The target is an ester cyclase from Halobacteria.

Target sequence: MAHRESDPKEVARRYVEVVWNEGNIEEMDEVLTEQQVYHDPTDDGEEPLSEFKEFVQGYHRAFPDLSFSVDRYIAEGDLVSFWGQATGTHQGSFMGIEPTGNRIDLMGINVVRVIDGKVAERWANFDIFGMLQQLGRDPLSA

Starting binder sequence: MEKFKINLISIKVNGEYVNLQIVSKEVAEELKSSPEKMEKFIKYFLKQIPGAKVEGYEIYDEKELTEEEIKEILRRRLEIVKKF

All structures and effects described here come from computation and have not been measured experimentally.

## Design 1

Mutating the binder with F41→L + K82→D is predicted to be damaging. F41, in helix 2, lies against target F129, while K82 has no stable partner. The variant cannot be placed reliably. Losing an aromatic contact may be responsible, but the two mutations are not separated.

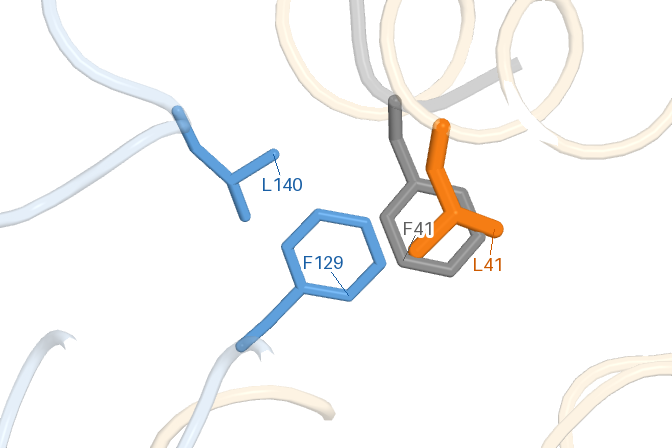
F41→L near target F129 and L140, with the old side chain gray, the new one orange and target residues blue. Throughout, dashed lines are the polar contacts of just the one model drawn; only those that persist from model to model count as bonds in the text.

## Design 2

With K40→D + L74→Y, predicted binding is weaker. K40 in helix 2 touches target L140 and hydrogen-bonds to the S141 backbone, a bond aspartate cannot donate. L74 in helix 3 only grazes target S81 and I109, where tyrosine may be too bulky. Both explanations are tentative, as the variant's position is uncertain.

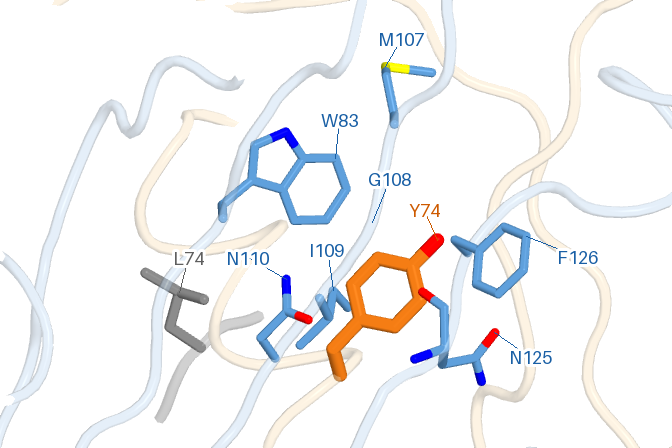
L74→Y laid onto the earlier pose, near target W83, I109, N110 and N125.

## Design 3

V23→I + L74→E is predicted to be tolerated, without improving on the working design. Loop position 23 brushes target D127 with either side chain. E74 reaches target N125 and forms a hydrogen bond, but binder I6 and I22 lose target W83, so gains and losses may cancel.

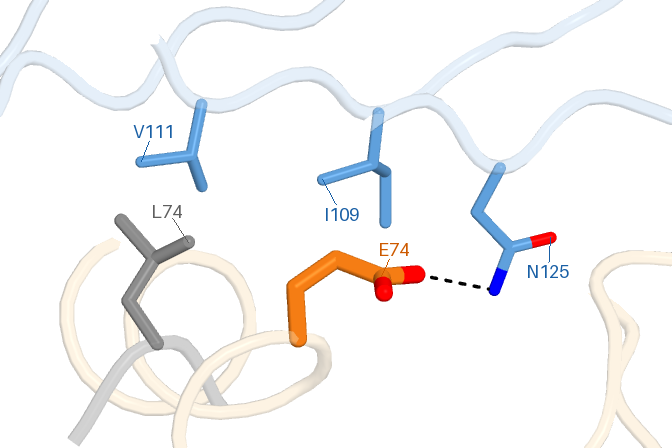
L74→E near target I109, V111 and N125, with the old binder laid onto the new pose.

## Design 4

The E67→Y + V81→L variant is inferior by the score. Tyrosine removes the salt bridge between E67 in helix 3 and target R72, whereas V81 has no lasting contact to lose. The missing charge is a plausible cause, though no dependable binding arrangement emerges to confirm it.

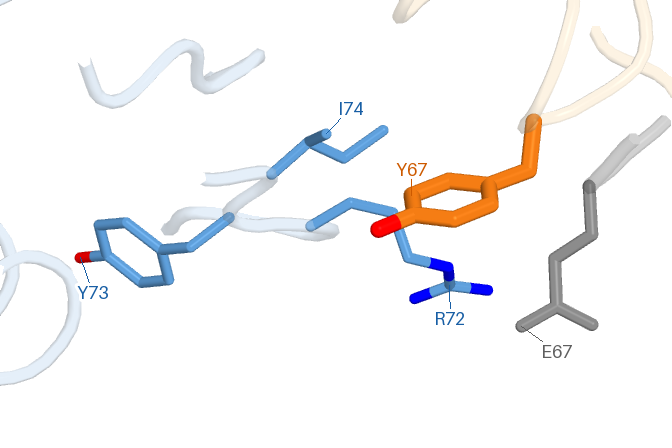
E67→Y laid onto the earlier pose, beside target R72, Y73 and I74.

## Design 5

S24→H + Y44→I + V81→I leaves predicted binding about the same and is not retained. Loop residue H24 keeps its backbone bond to target D127, adds hydrogen bonds to D127 and the D105 backbone, and touches L106. I81 reaches target V111 and W123. These gains may be offset as position 44 loses target T42 and binder I22 loses its backbone bond to target N125.

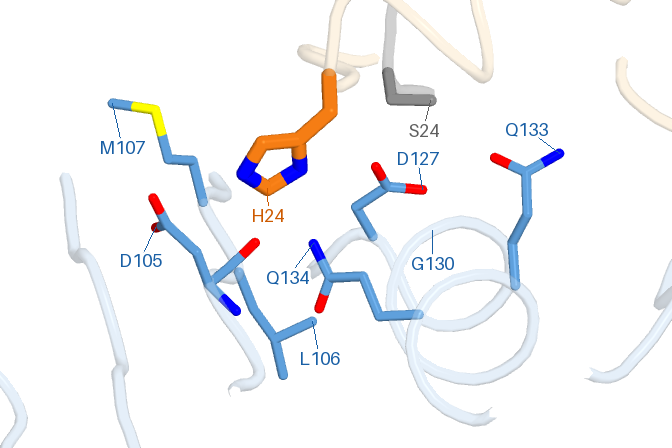
S24→H among target D105, L106, M107 and D127.

## Design 6

The binder carrying L20→M + K37→A is predicted to bind worse. Loop residue L20 is only marginally in contact with target N125, while K37 in helix 2 rests against target L140. Alanine probably gives up that nonpolar contact, but without a reliable model of the complex neither mutation can be singled out.

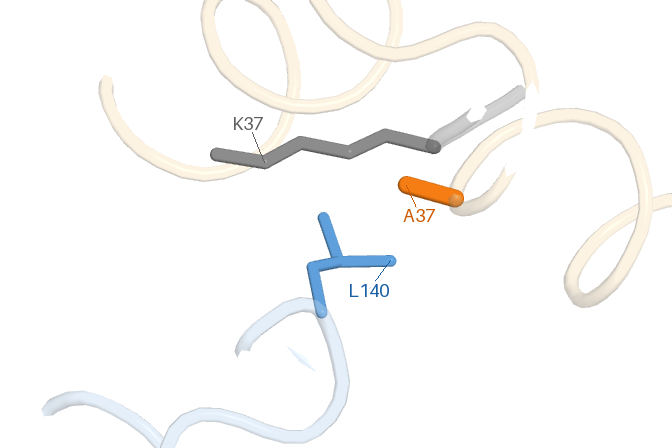
K37→A laid onto the earlier pose, next to target L140.

## Design 7

For F41→L + L74→I, predicted binding is again weaker, and the binder's placement is unresolved. Leucine replaces the ring that meets target F129, and isoleucine adds a β-branch near target S81 and I109. Both designs containing F41→L fare worse, which suggests that the ring matters, although neither tests it alone.

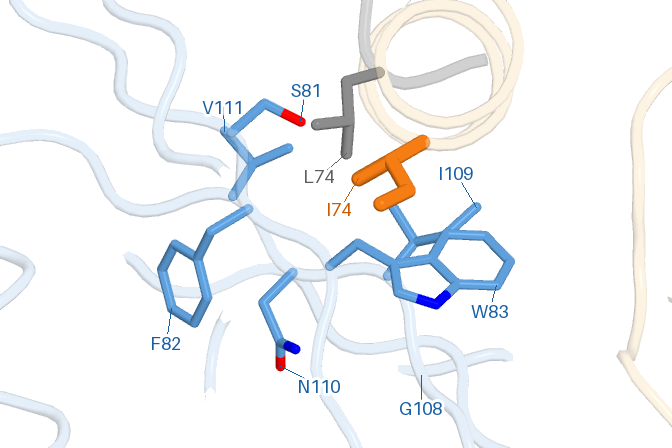
L74→I laid onto the earlier pose, near target S81, W83, I109 and V111.

## Design 8

R77→F + V81→N is predicted to be advantageous and becomes the working design. R77 only skims target W123 and N125, whereas F77 settles against both and against V111. One turn along helix 3, N81 gains target H39 and W123. An aromatic ring probably suits this partly hydrophobic strand surface better than a flexible, charged arginine, though N81 may share the credit.

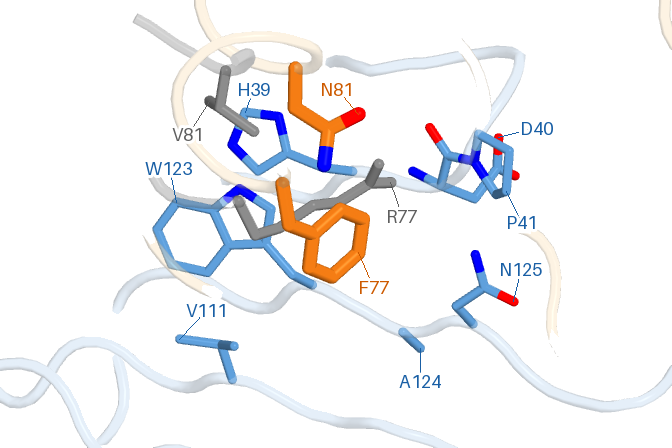
R77→F + V81→N near target H39, V111, W123 and N125, with the old binder laid onto the new pose.

## Design 9

Shortening two helix 3 residues, I70→V + L74→A, makes no appreciable difference to the score, so the working design stands. V70 still meets target I74 and W83, while A74 loosens the contact with target S81. Full side-chain length seems dispensable at both positions.

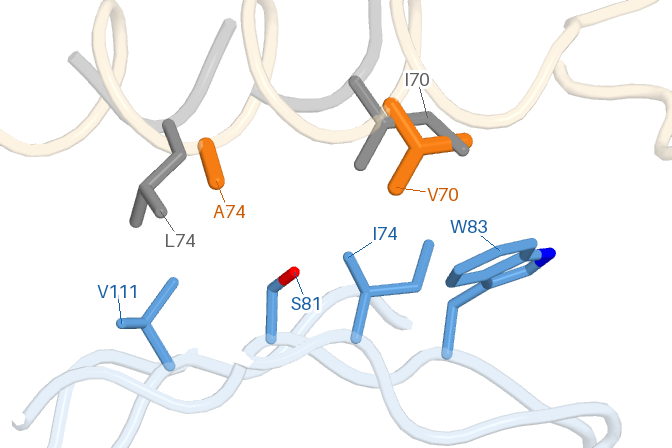
I70→V + L74→A facing target I74, S81, W83 and V111.

## Design 10

L20→T + K71→M is predicted to be tolerated and is not carried forward. Position 20 now bonds to target N125 through its backbone, which threonine preserves. Methionine lies against target I74 as lysine does, suggesting that this helix 3 contact needs the hydrocarbon chain more than the charge.

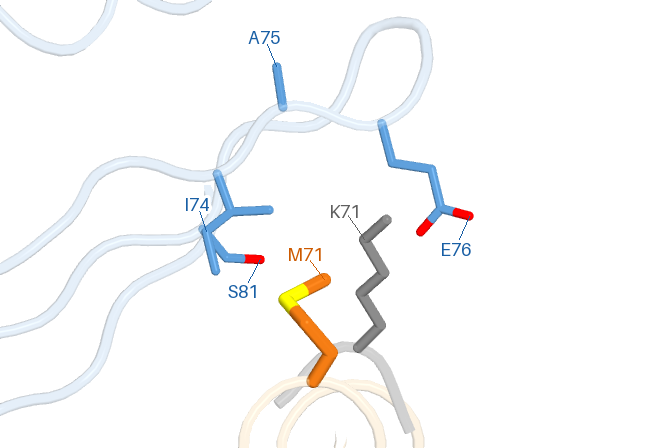
K71→M near target I74, A75, E76 and S81.

## Design 11

The I9→V + Q48→N variant is superior by the score and replaces the working design. Strand position 9 has no persistent target contact in either form, and shortening loop residue 48 removes its contact with target T42. Elsewhere, binder F45, L65 and I70 gain target T42, W83 and R72 respectively, while F77 loses V111 and W123. The contacts do not clearly explain the improvement.

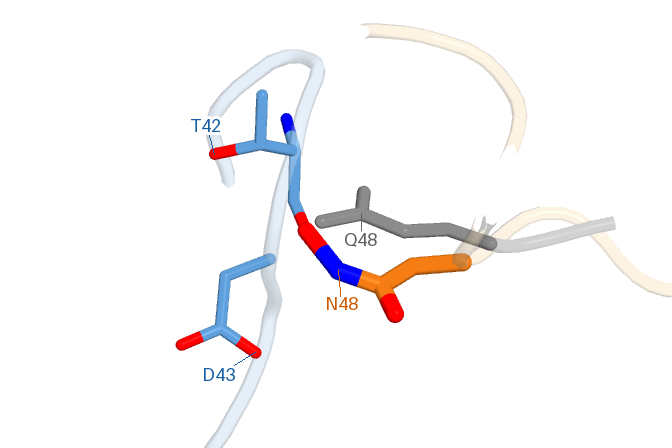
Q48→N near target T42 and D43, with the old binder laid onto the new pose.

## Design 12

With K71→L + L78→M, predicted binding is stronger, and both mutations are kept. L71 maintains the contact with target I74. L78 has no regular partner, but M78 extends from helix 3 to target L79, V111 and W123. Its long, flexible side chain plausibly fills a hydrophobic patch that leucine misses, although its contribution is not isolated.

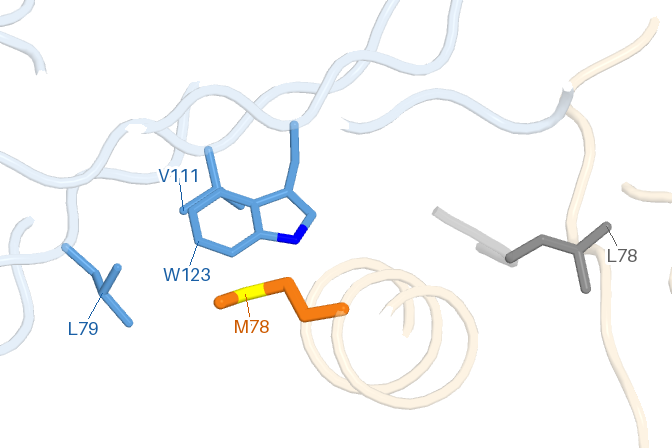
L78→M against target L79, V111 and W123, with the old binder laid onto the new pose.

## Design 13

E2→L + F45→L scores much like the working design, which stays in place. L2 forfeits a salt bridge to target R72. In helix 2, F45 meets target P41, T42 and F129, while L45 only brushes the first two. New contacts may compensate, including those of binder F4 with target M107 and I109.

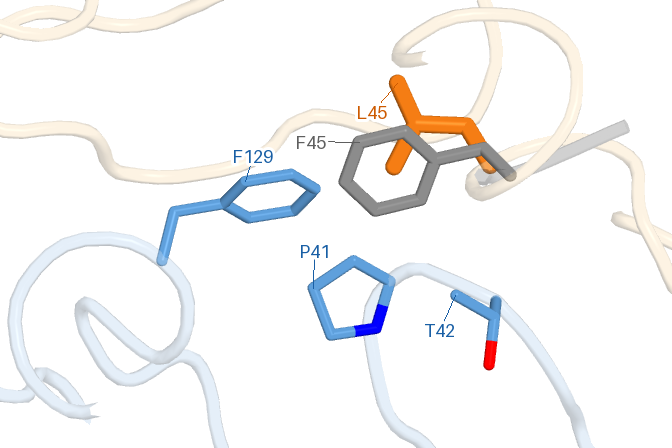
F45→L near target P41, T42 and F129.

## Design 14

The combination L8→G + F45→I + I80→V is predicted to bind better and becomes the working design. Positions 8 and 80 have no sustained target contact before or after, and I45 only lightly touches the ring's former partners, target P41, T42 and F129. Binder Q21, F41 and F77 gain target F129, L140 and H39 respectively, while K40 loses L140 and S141. The smaller side chains may let the binder settle differently, but that explanation is indirect.

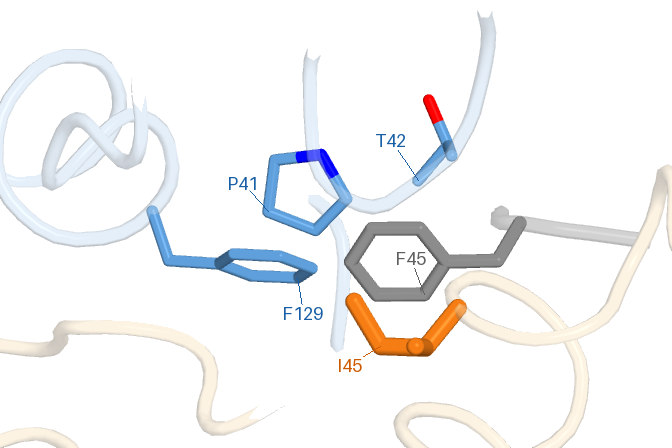
F45→I beside target P41, T42 and F129.

## Design 15

N48→R + M78→I is predicted to be severely damaging. In the working design, N48 now hydrogen-bonds to the backbone of target T42. R48 instead bonds to the D40 backbone, touches P41 and T42, and forms a salt bridge with D44. The shorter I78 keeps target V111 and W123 but loses L79, and binder F77 loses target H39. Poorer helix 3 packing may outweigh the new polar contacts, or arginine itself may disturb the fit.

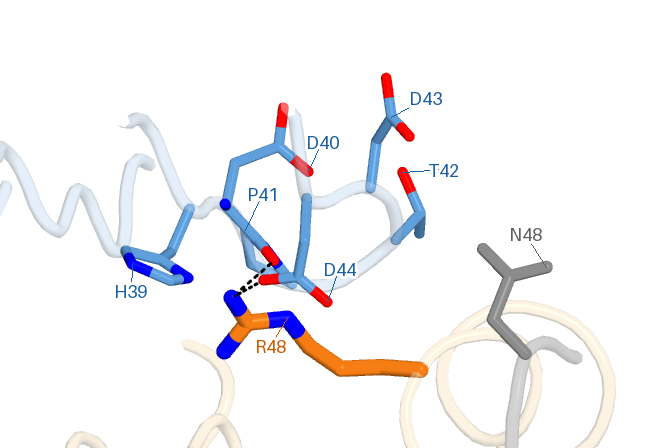
N48→R near target D40, P41, T42 and D44, with the old binder laid onto the new pose.

## Design 16

Predicted binding is far weaker with I22→V + K47→A. Loop residue V22 keeps target M107, I109 and the backbone bond to N125, but no longer reaches D127. A47 gives up a faint contact with target T42, and binder F77 and N81 lose target H39 and D44 respectively. Valine may underfill a central site, though these modest changes do not fully account for so large a drop.

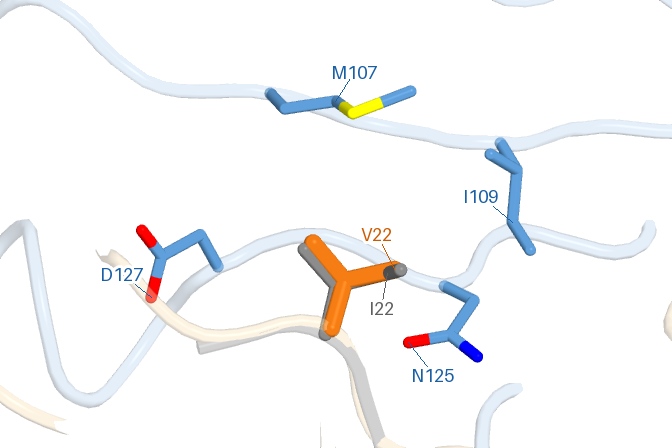
I22→V among target M107, I109, N125 and D127.

## The resulting binder

Design 14 is the best overall, with a confidently modelled interface and far stronger predicted binding than the start. It carries L8→G + I9→V + F45→I + Q48→N + K71→L + R77→F + L78→M + I80→V + N81 in place of V81.

Final sequence: MEKFKINGVSIKVNGEYVNLQIVSKEVAEELKSSPEKMEKFIKYILKNIPGAKVEGYEIYDEKELTEEEILEILRRFMEVNKKF

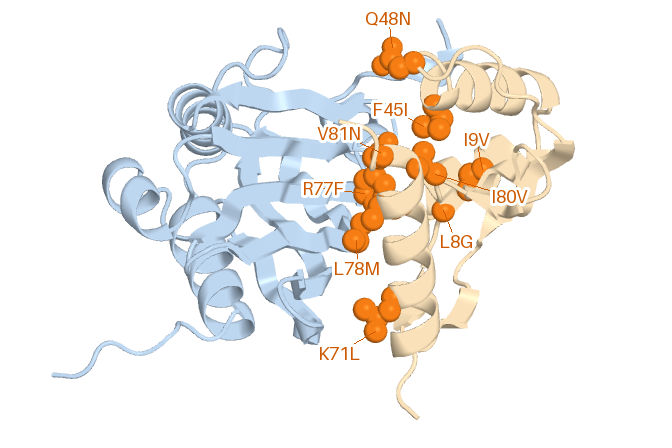
The final complex, with the target pale blue, the binder pale orange and side chains that differ from the start as orange spheres.

The predictions favor a binder that covers the target's strands with well-fitted hydrophobic side chains. Helix 3 supplies an aromatic F77 against target H39, W123 and N125, a long M78 against L79, V111 and W123, and a nonpolar L71 against I74. The loop at binder positions 20–24 adds backbone hydrogen bonds to target N125 and D127, with I22 seated against M107 and I109. Aromatic F41 covers target F129 and L140. Among polar residues, the favored design has E67 paired with target R72 and small asparagines at 48 and 81, near target T42 and H39.

Binder positions 45 and 70 accept smaller aliphatic residues, and 74 accepts alanine or glutamate. The mutations most worth avoiding are I22→V, F41→L, E67→Y, N48→R and M78→I, although each appears only alongside another change. Extra hydrogen bonds or salt bridges do not by themselves ensure stronger predicted binding.